An aspartate on a helix, with alanines close on either side, is the most distinctive residue of this site on an N-acetyltransferase domain-containing protein from Actinomycetes. The binder was a nanobody of 119 residues. Every structure and outcome here is a computed prediction, and none comes from an assay.

Target: MGRYLNRPASSGEVNDAMGSDPNHDLVPPNGLFLLARVAGRPVGCVGLRLLVPDIAEIKRMYVRPEVRGLGLGADLLAAAEDAAHALGATRTRLDTRHDLVEARRLYASHGYVEIPPYSDNPYADHWFEKRLA

Starting nanobody: QVQLQESGGGLVQAGGSLRLSCAASGIIDNILLMAWYRQTPGKQRERIAIIFEDGTINYVDSVKGRFTISRDDAKNTMYLQMNSLIPEDTAVYYCNLNRIAGGRIRSFWGRGTQVTVSS

Folding the sequences together gives this model.
Amino acid sequence: MGRYLNRPASSGEVNDAMGSDPNHDLVPPNGLFLLARVAGRPVGCVGLRLLVPDIAEIKRMYVRPEVRGLGLGADLLAAAEDAAHALGATRTRLDTRHDLVEARRLYASHGYVEIPPYSDNPYADHWFEKRLA
Amino acid sequence: QVQLQESGGGLVQAGGSLRLSCAASGIIDNILLMAWYRQTPGKQRERIAIIFEDGTINYVDSVKGRFTISRDDAKNTMYLQMNSLIPEDTAVYYCNLNRIAGGRIRSFWGRGTQVTVSS
């Protein structure tokens, strides 16, 4: 189960995963996009971007329904935090909708604390931050 | 599993140039990014140049136009060409490599090389 992130995502893989979103900034130099694969098949993803040099935002976390409940969400969160650290950040932030109860539970159990809104995302209801070790 | 060895540091007069090298050995597949950091006594380590797997490069403003990061994949070596050096560039310079392994991103550091720029 724990061998999901086995290489960097290519620009083609990023474009496929992001679809037609032309405004994403989850690419170098100020962002990264990570794919989780099982037997070569994409099963989940997560992106991050620097808001400022010290703070990264985690976005676009997704786990395919058929592999949910296997801890992949936690694995993707950990990998995104590793990536944020690799970009020089010491804090990570994320937002979520009020109805995504499992996501909110995941963040709370992994050291995230709720903070005031830091973004104008109309689809977000809760904002969180964690200080990286 | 990854060892990084910096070389090319030393004493140089202001206005001079140095080329730093970072040789990587061990298990170095799935590299996500490599970077140069520097640190002066009493200050936090600062990332000054970064190169991503896809070739994208970025610099901090204080070194833009003077420093150039590059990679030679055949030699598993990263370089930092440092031109127009000023005394404020005096620091220990560290090589950093980040690779994807086991579902995580592992960070590796060299021991550092001293650069001293005299006025």
């Amino acid at each position: 189960m724990g061998r999901y992130l086995n290489r960097p995502a290519s620009s083609g893989e990023v474009n496929d995963a992001m679809g037609s979103d032309p405004n994403h900034d989850l690419v170098p130099p100020n962002g990264l996009f990570l794919l989780a694969r099982v037997a070569g098949r994409p099963v989940g993803c997560v992106g991050l971007r620097l808001l400022v040099p010290d703070i990264a935002e985690i976005k676009r976390m997704y786990v395919r329904p058929e592999v949910r409940g296997l801890g992949l969400g936690a694995d993707l969160l950990a990998a995104a935090e590793d990536a944020a650290h690799a970009l020089g950040a010491t804090r990570t932030r994320l937002d979520t909708r009020h109805d995504l109860v499992e996501a909110r539970r995941l963040y709370a159990s992994h050291g995230y604390v709720e903070i005031p809104p830091y973004s104008d995302n109309p689809y977000a209801d809760h904002w969180f931050e964690k200080r990286l070790a | 599993q990854v060892q990084l060895q910096e070389s090319g540091g030393g004493l140089v007069q202001a206005g001079g140039s140095l080329r730093l090298s970072c040789a990587a050995s061990g298990i170095i597949d799935n590299i996500l990014l490599m970077a140069w950091y520097r640190q002066t006594p009493g200050k936090q380590r600062e990332r000054i140049a970064i190169i991503f797997e896809d070739g994208t490069i970025n610099y901090v403003d204080s070194v833009k136009g003077r420093f150039t990061i590059s990679r030679d994949d055949a030699k598993n070596t990263m370089y930092l060409q440092m031109n127009s050096l000023i005394p404020e560039d005096t620091a220990v310079y560290y090589c950093n490599l980040n690779r994807i392994a086991g579902g995580r991103i592992r960070s590796f550091w060299g021991r550092g090389t001293q650069v001293t720029v005299s006025s």

Numbering is sequential along each chain, without an antibody scheme. The nanobody's CDR3 lay across the target's strand around L5 and the helix carrying D82. CDR1 reached the target's P8, L32 and A86, while CDR2 faced its P28 and P29 loop. Each step made one change to the running best.

The first step changed G to R at position 103 in CDR3, where glycine had grazed the target's G2, L5 and A79. The variant scored far below the starting design. It could not be placed reliably, perhaps because a long, charged side chain suited this partly hydrophobic spot poorly.

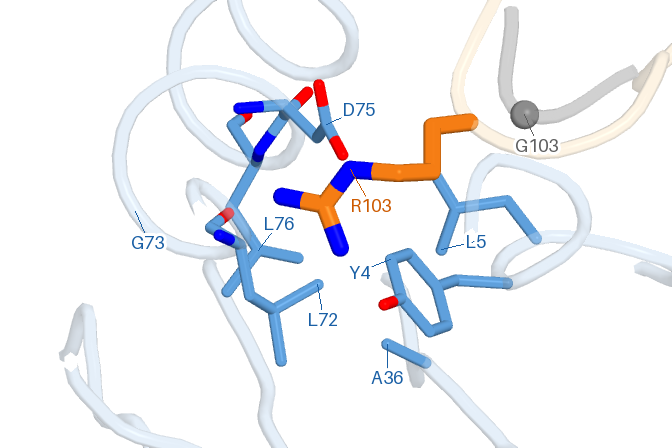
G to R at position 103, laid onto the earlier pose near target Y4, L5, L72 and D75, with the old side chain gray, the new one orange and target residues blue. Only one of the repeated predictions is pictured each time, with dashes for its possible hydrogen bonds; a bond that most other predictions lack is treated as absent in the text.

Next came L to V at position 33 in CDR1, whose leucine rested against the target's A86. This scored far below the running best, and its docking was uncertain. The shorter valine may have failed to reach the helix.

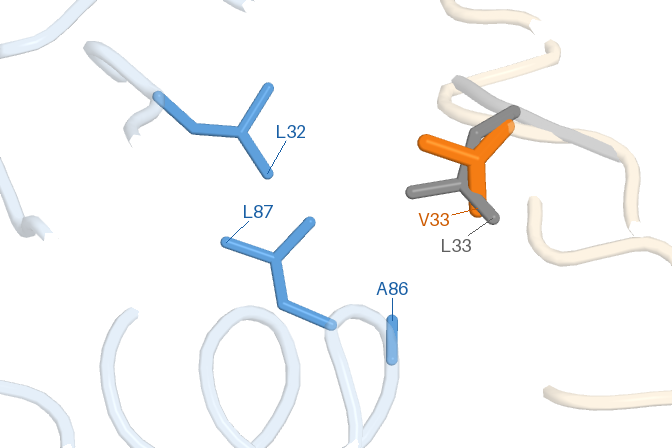
L to V at position 33, laid onto the earlier pose near target L32, A86 and L87.

The same leucine beside target A86 was then changed from L to T at position 33. The design scored far below the running best. Threonine only skimmed A86, binder N30 lost its hydrogen bond to the target's N6 backbone, and binder I100 left target P8. Leucine's reach probably helped seat the neighboring loops.

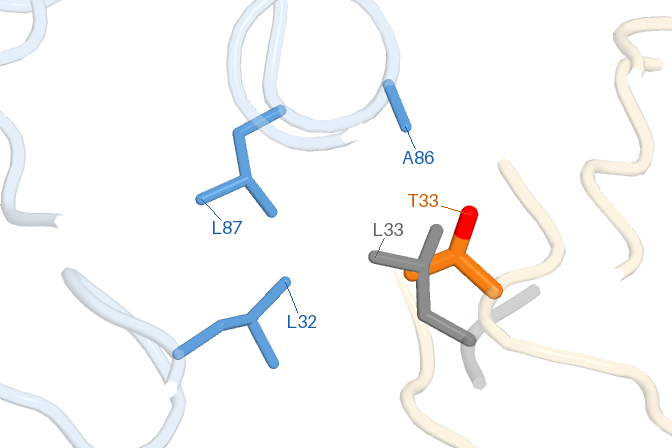
L to T at position 33, with target L32, A86 and L87.

In CDR2, F to V at position 52 replaced a ring nestled among the target's P28, P29, L32 and L87. The result scored far below the running best. No dependable arrangement emerged, and valine was probably too small for this nonpolar patch.

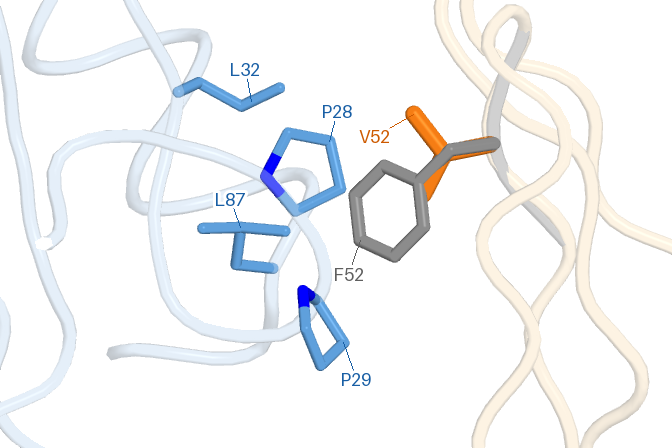
F to V at position 52, laid onto the earlier pose near target P28, P29, L32 and L87.

The change of I to T at position 57 involved a CDR2 residue with no persistent target contact. It scored above the starting design and was carried forward. Threonine merely brushed target P29, so contacts did not explain the gain. A more polar residue may have suited this peripheral position.

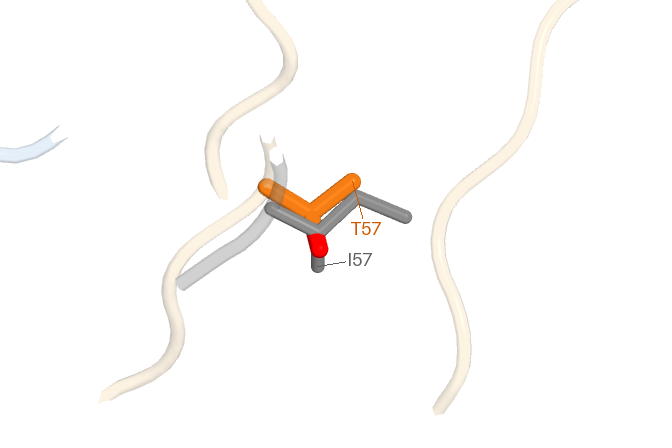
I to T at position 57, with no target residue close enough to draw.

The following step was I to M at position 105 in CDR3. Isoleucine lay against the target's D82 and A83, and its backbone hydrogen-bonded to D82. Methionine scored far below the running best and left the binding mode in doubt. Its flexible chain may have braced that backbone less well.

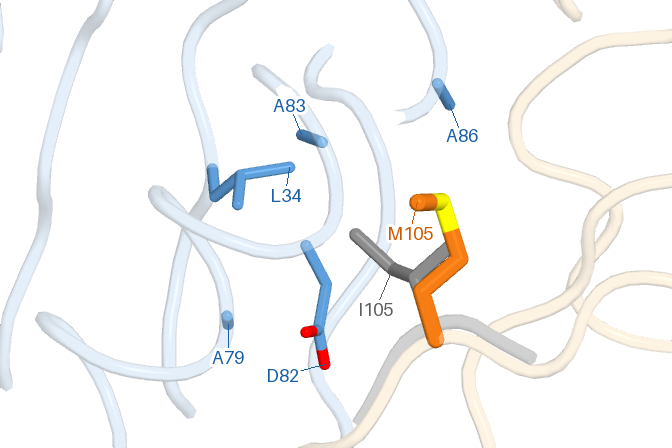
I to M at position 105, with target L34, A79, D82, A83 and A86.

Next door, R to Y at position 104 replaced an arginine that leaned on the target's A78 and D82 and formed a salt bridge with D82. This variant scored far below the running best. Its placement was unreliable, plausibly because neutral tyrosine could not supply the charge pairing.

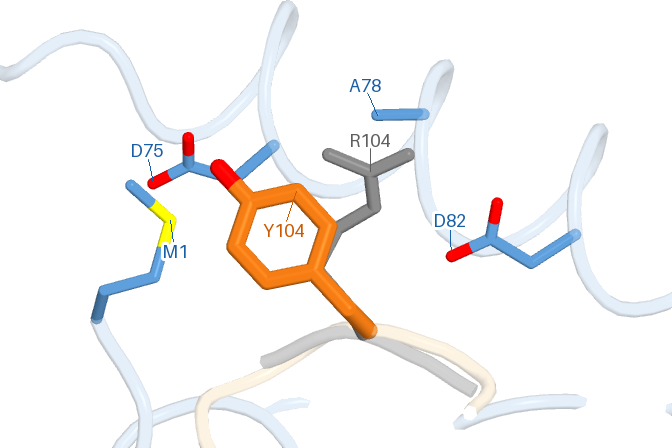
R to Y at position 104, laid onto the earlier pose near target D75, A78 and D82.

Back in CDR2, D to N at position 54 altered a residue in glancing contact with target P28. It scored below the running best. Asparagine made the same faint contact, which left the cost of removing the charge unexplained.

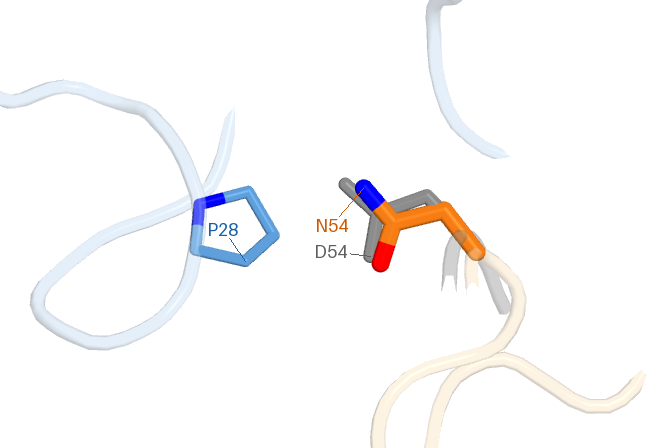
D to N at position 54, with target P28.

With T to S at position 56, a methyl group was removed from a CDR2 residue pressed against the target's P28 and P29. The design scored above the running best and replaced it. Serine touched both prolines only lightly, but binder I50 now met target L87, and binder N58 traded its packing against P29 for a hydrogen bond to that residue's backbone. The smaller side chain may have let CDR2 settle differently.

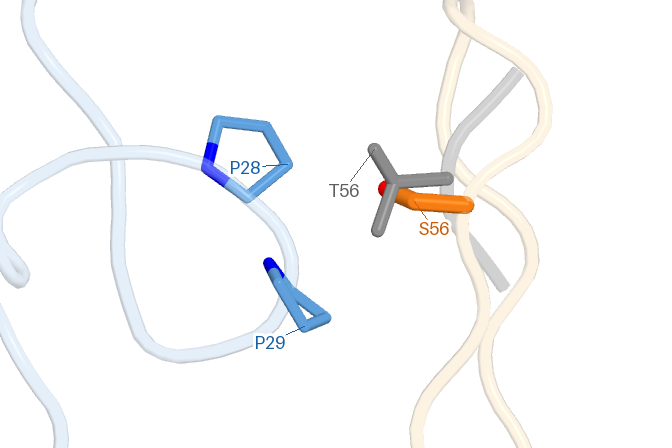
T to S at position 56, with target P28 and P29.

In CDR3, I to A at position 100 shortened a side chain then lying against the target's L5 and R7. It scored far below the running best. Alanine contacted target N6 instead, and framework R47 gained a hydrogen bond to the target's A86 backbone, but the new I50 and N58 contacts vanished. Losing hydrophobic bulk apparently shifted the wider interface.

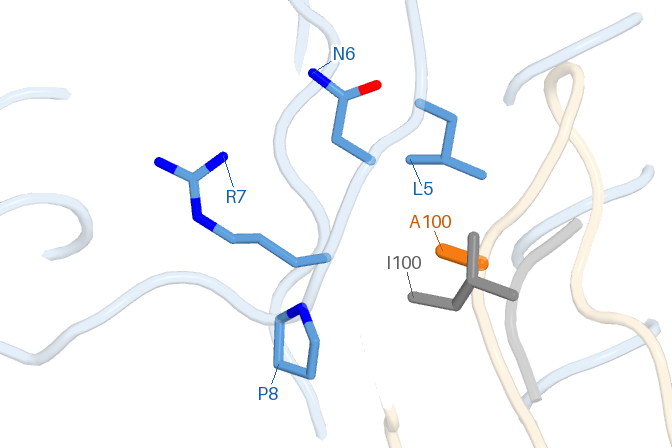
I to A at position 100, with target L5, N6, R7 and P8.

The threonine skimming target P29 was changed next, from T to E at position 57. The variant scored about level with the running best, and threonine stayed. Glutamate grazed P29 too, with no evident partner for its charge.

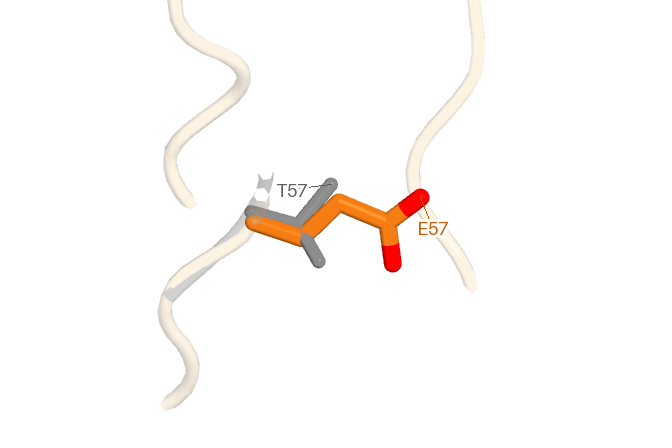
T to E at position 57, with no target residue close enough to draw.

Another step tried F to L at position 52, amid the target's P28, P29, L32 and L87. Leucine scored far below the running best and gave no trustworthy complex. Hydrophobicity alone seemed insufficient, perhaps because prolines pack especially well against an aromatic face.

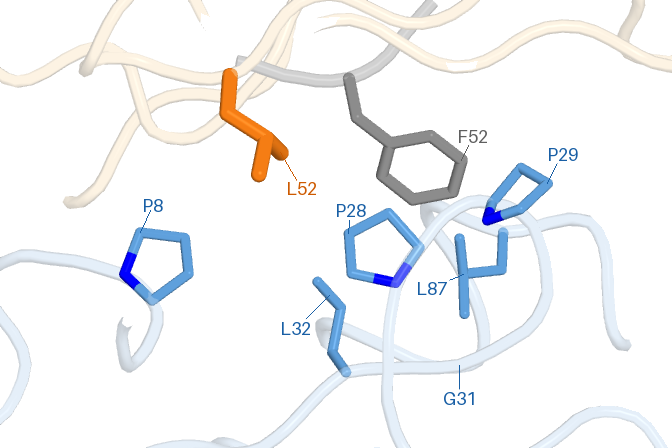
F to L at position 52, with target P28, P29, L32 and L87.

Then L to Y at position 33 enlarged the residue resting on target A86. This scored far below the running best, with no settled orientation. Since smaller residues had also fared badly, the space probably called for leucine's particular size and shape.

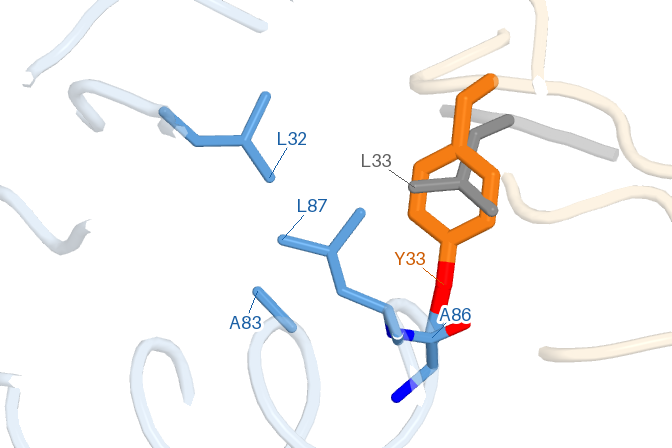
L to Y at position 33, with target L32, A83, A86 and L87.

The ring contacting target P28, P29, L32 and L87 was exchanged again, by F to I at position 52. The design scored far below the running best, and its position remained uncertain. Like valine and leucine, isoleucine lacked the broad, flat surface that presumably spanned this patch.

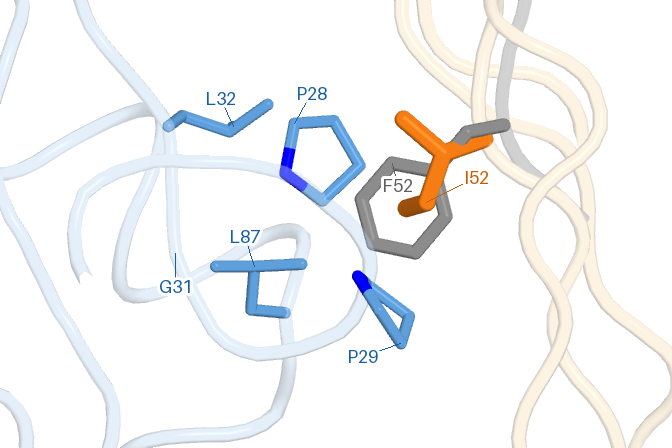
F to I at position 52, with target P28, P29, L32 and L87.

In CDR1, L to F at position 32 replaced a leucine touching the target's P8 and L32. It scored far below the running best. The variant could not be docked with confidence, possibly because the rigid ring crowded its surroundings.

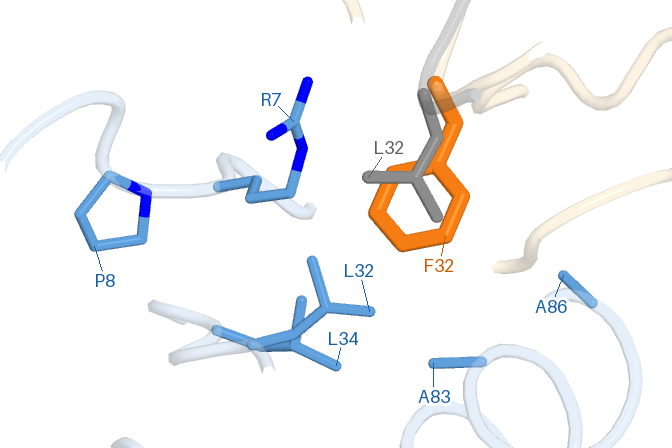
L to F at position 32, with target R7, P8, L32, L34, A83 and A86.

The change of G to L at position 103 added a side chain where glycine had brushed target G2, L5 and A79. It scored above the running best and was kept. Leucine lay against the target's R3, Y4, L5 and D75, and binder G102 gained a backbone-to-backbone hydrogen bond with L5. Binder E53 formed a salt bridge with target R7, and binder L32 moved from target P8 to R7. Binder I100 left R7, while binder R104 lost its packing against D82 but kept the salt bridge. Unlike arginine, leucine probably filled the space between strand and helix without burying a charge.

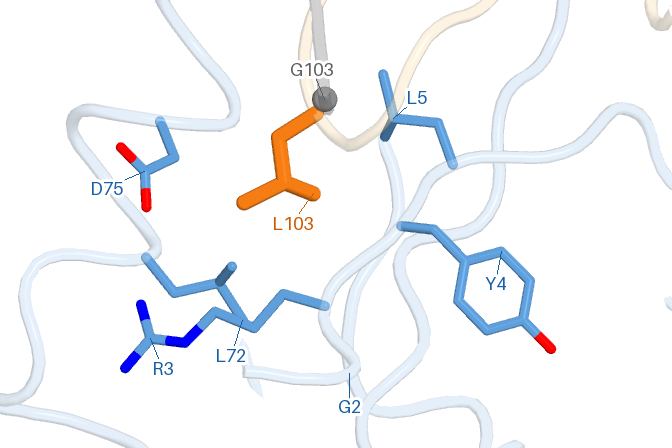
G to L at position 103, with target R3, Y4, L5, L72 and D75.

On that background came T to Y at position 57, where threonine still grazed target P29. Tyrosine scored roughly even with the running best and was not adopted. It also just brushed P29, while binder S56 gained firmer contact with target P28 and binder N58 lost its hydrogen bond. Those shifts may have offset each other.

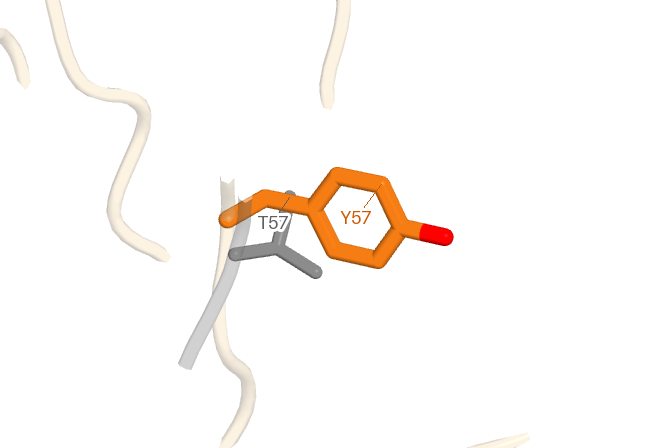
T to Y at position 57, with no target residue close enough to draw.

The change of L to F at position 32 was then repeated, with the leucine now touching the target's R7 and L32. It scored below the running best, though less severely than before. Phenylalanine kept those contacts and added target L34, A83 and A86, but binder F52 lost target L32 and binder N58 lost its hydrogen bond. The ring seemed to gain its contacts at CDR2's expense.

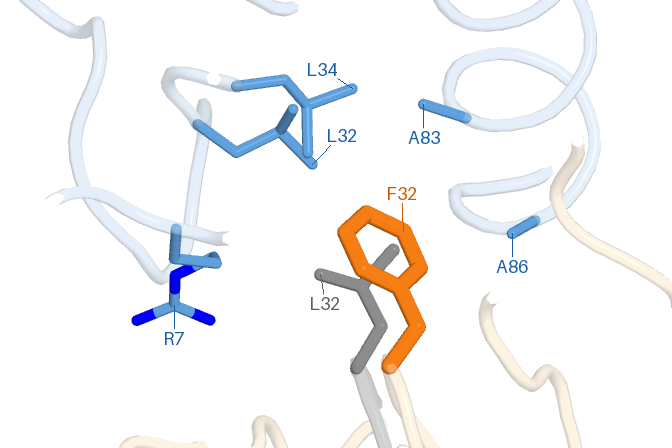
L to F at position 32, with target R7, L32, L34, A83 and A86.

The best design overall combined I to T at position 57, T to S at position 56 and G to L at position 103. It scored far above the start, and its interface was predicted with confidence.

Final nanobody: QVQLQESGGGLVQAGGSLRLSCAASGIIDNILLMAWYRQTPGKQRERIAIIFEDGSTNYVDSVKGRFTISRDDAKNTMYLQMNSLIPEDTAVYYCNLNRIAGLRIRSFWGRGTQVTVSS

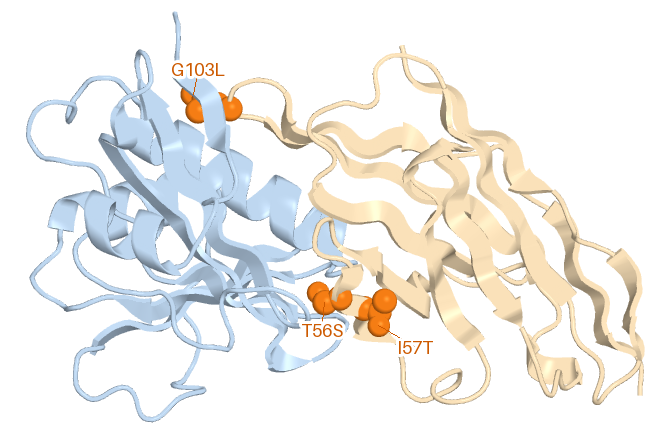
The final complex, with the target pale blue, the binder pale orange and side chains differing from the start as orange spheres.

For this target, the predictions favor closely fitted nonpolar side chains with a few polar anchors. On the binder, that means aromatic F52 against the target's prolines and leucines, L33 over target A86, and leucine at position 32. In CDR3 they favor hydrophobic bulk at positions 100 and 103 along the target's L5 strand, with positively charged R104 and branched I105 at target D82. The modelled interface also used the salt bridge from binder E53 to target R7, and hydrogen bonds from binder R47, N58 and G102 to the target's backbone, though none was tested directly.

At the rim, the predictions favor a small serine at binder position 56 and aspartate over asparagine at 54, while 57 tolerated threonine, glutamate or tyrosine. They argue against aliphatic replacements at 52, smaller or larger residues at 33, phenylalanine at 32, alanine at 100, arginine at 103, methionine at 105 and giving up the charge that faces target D82.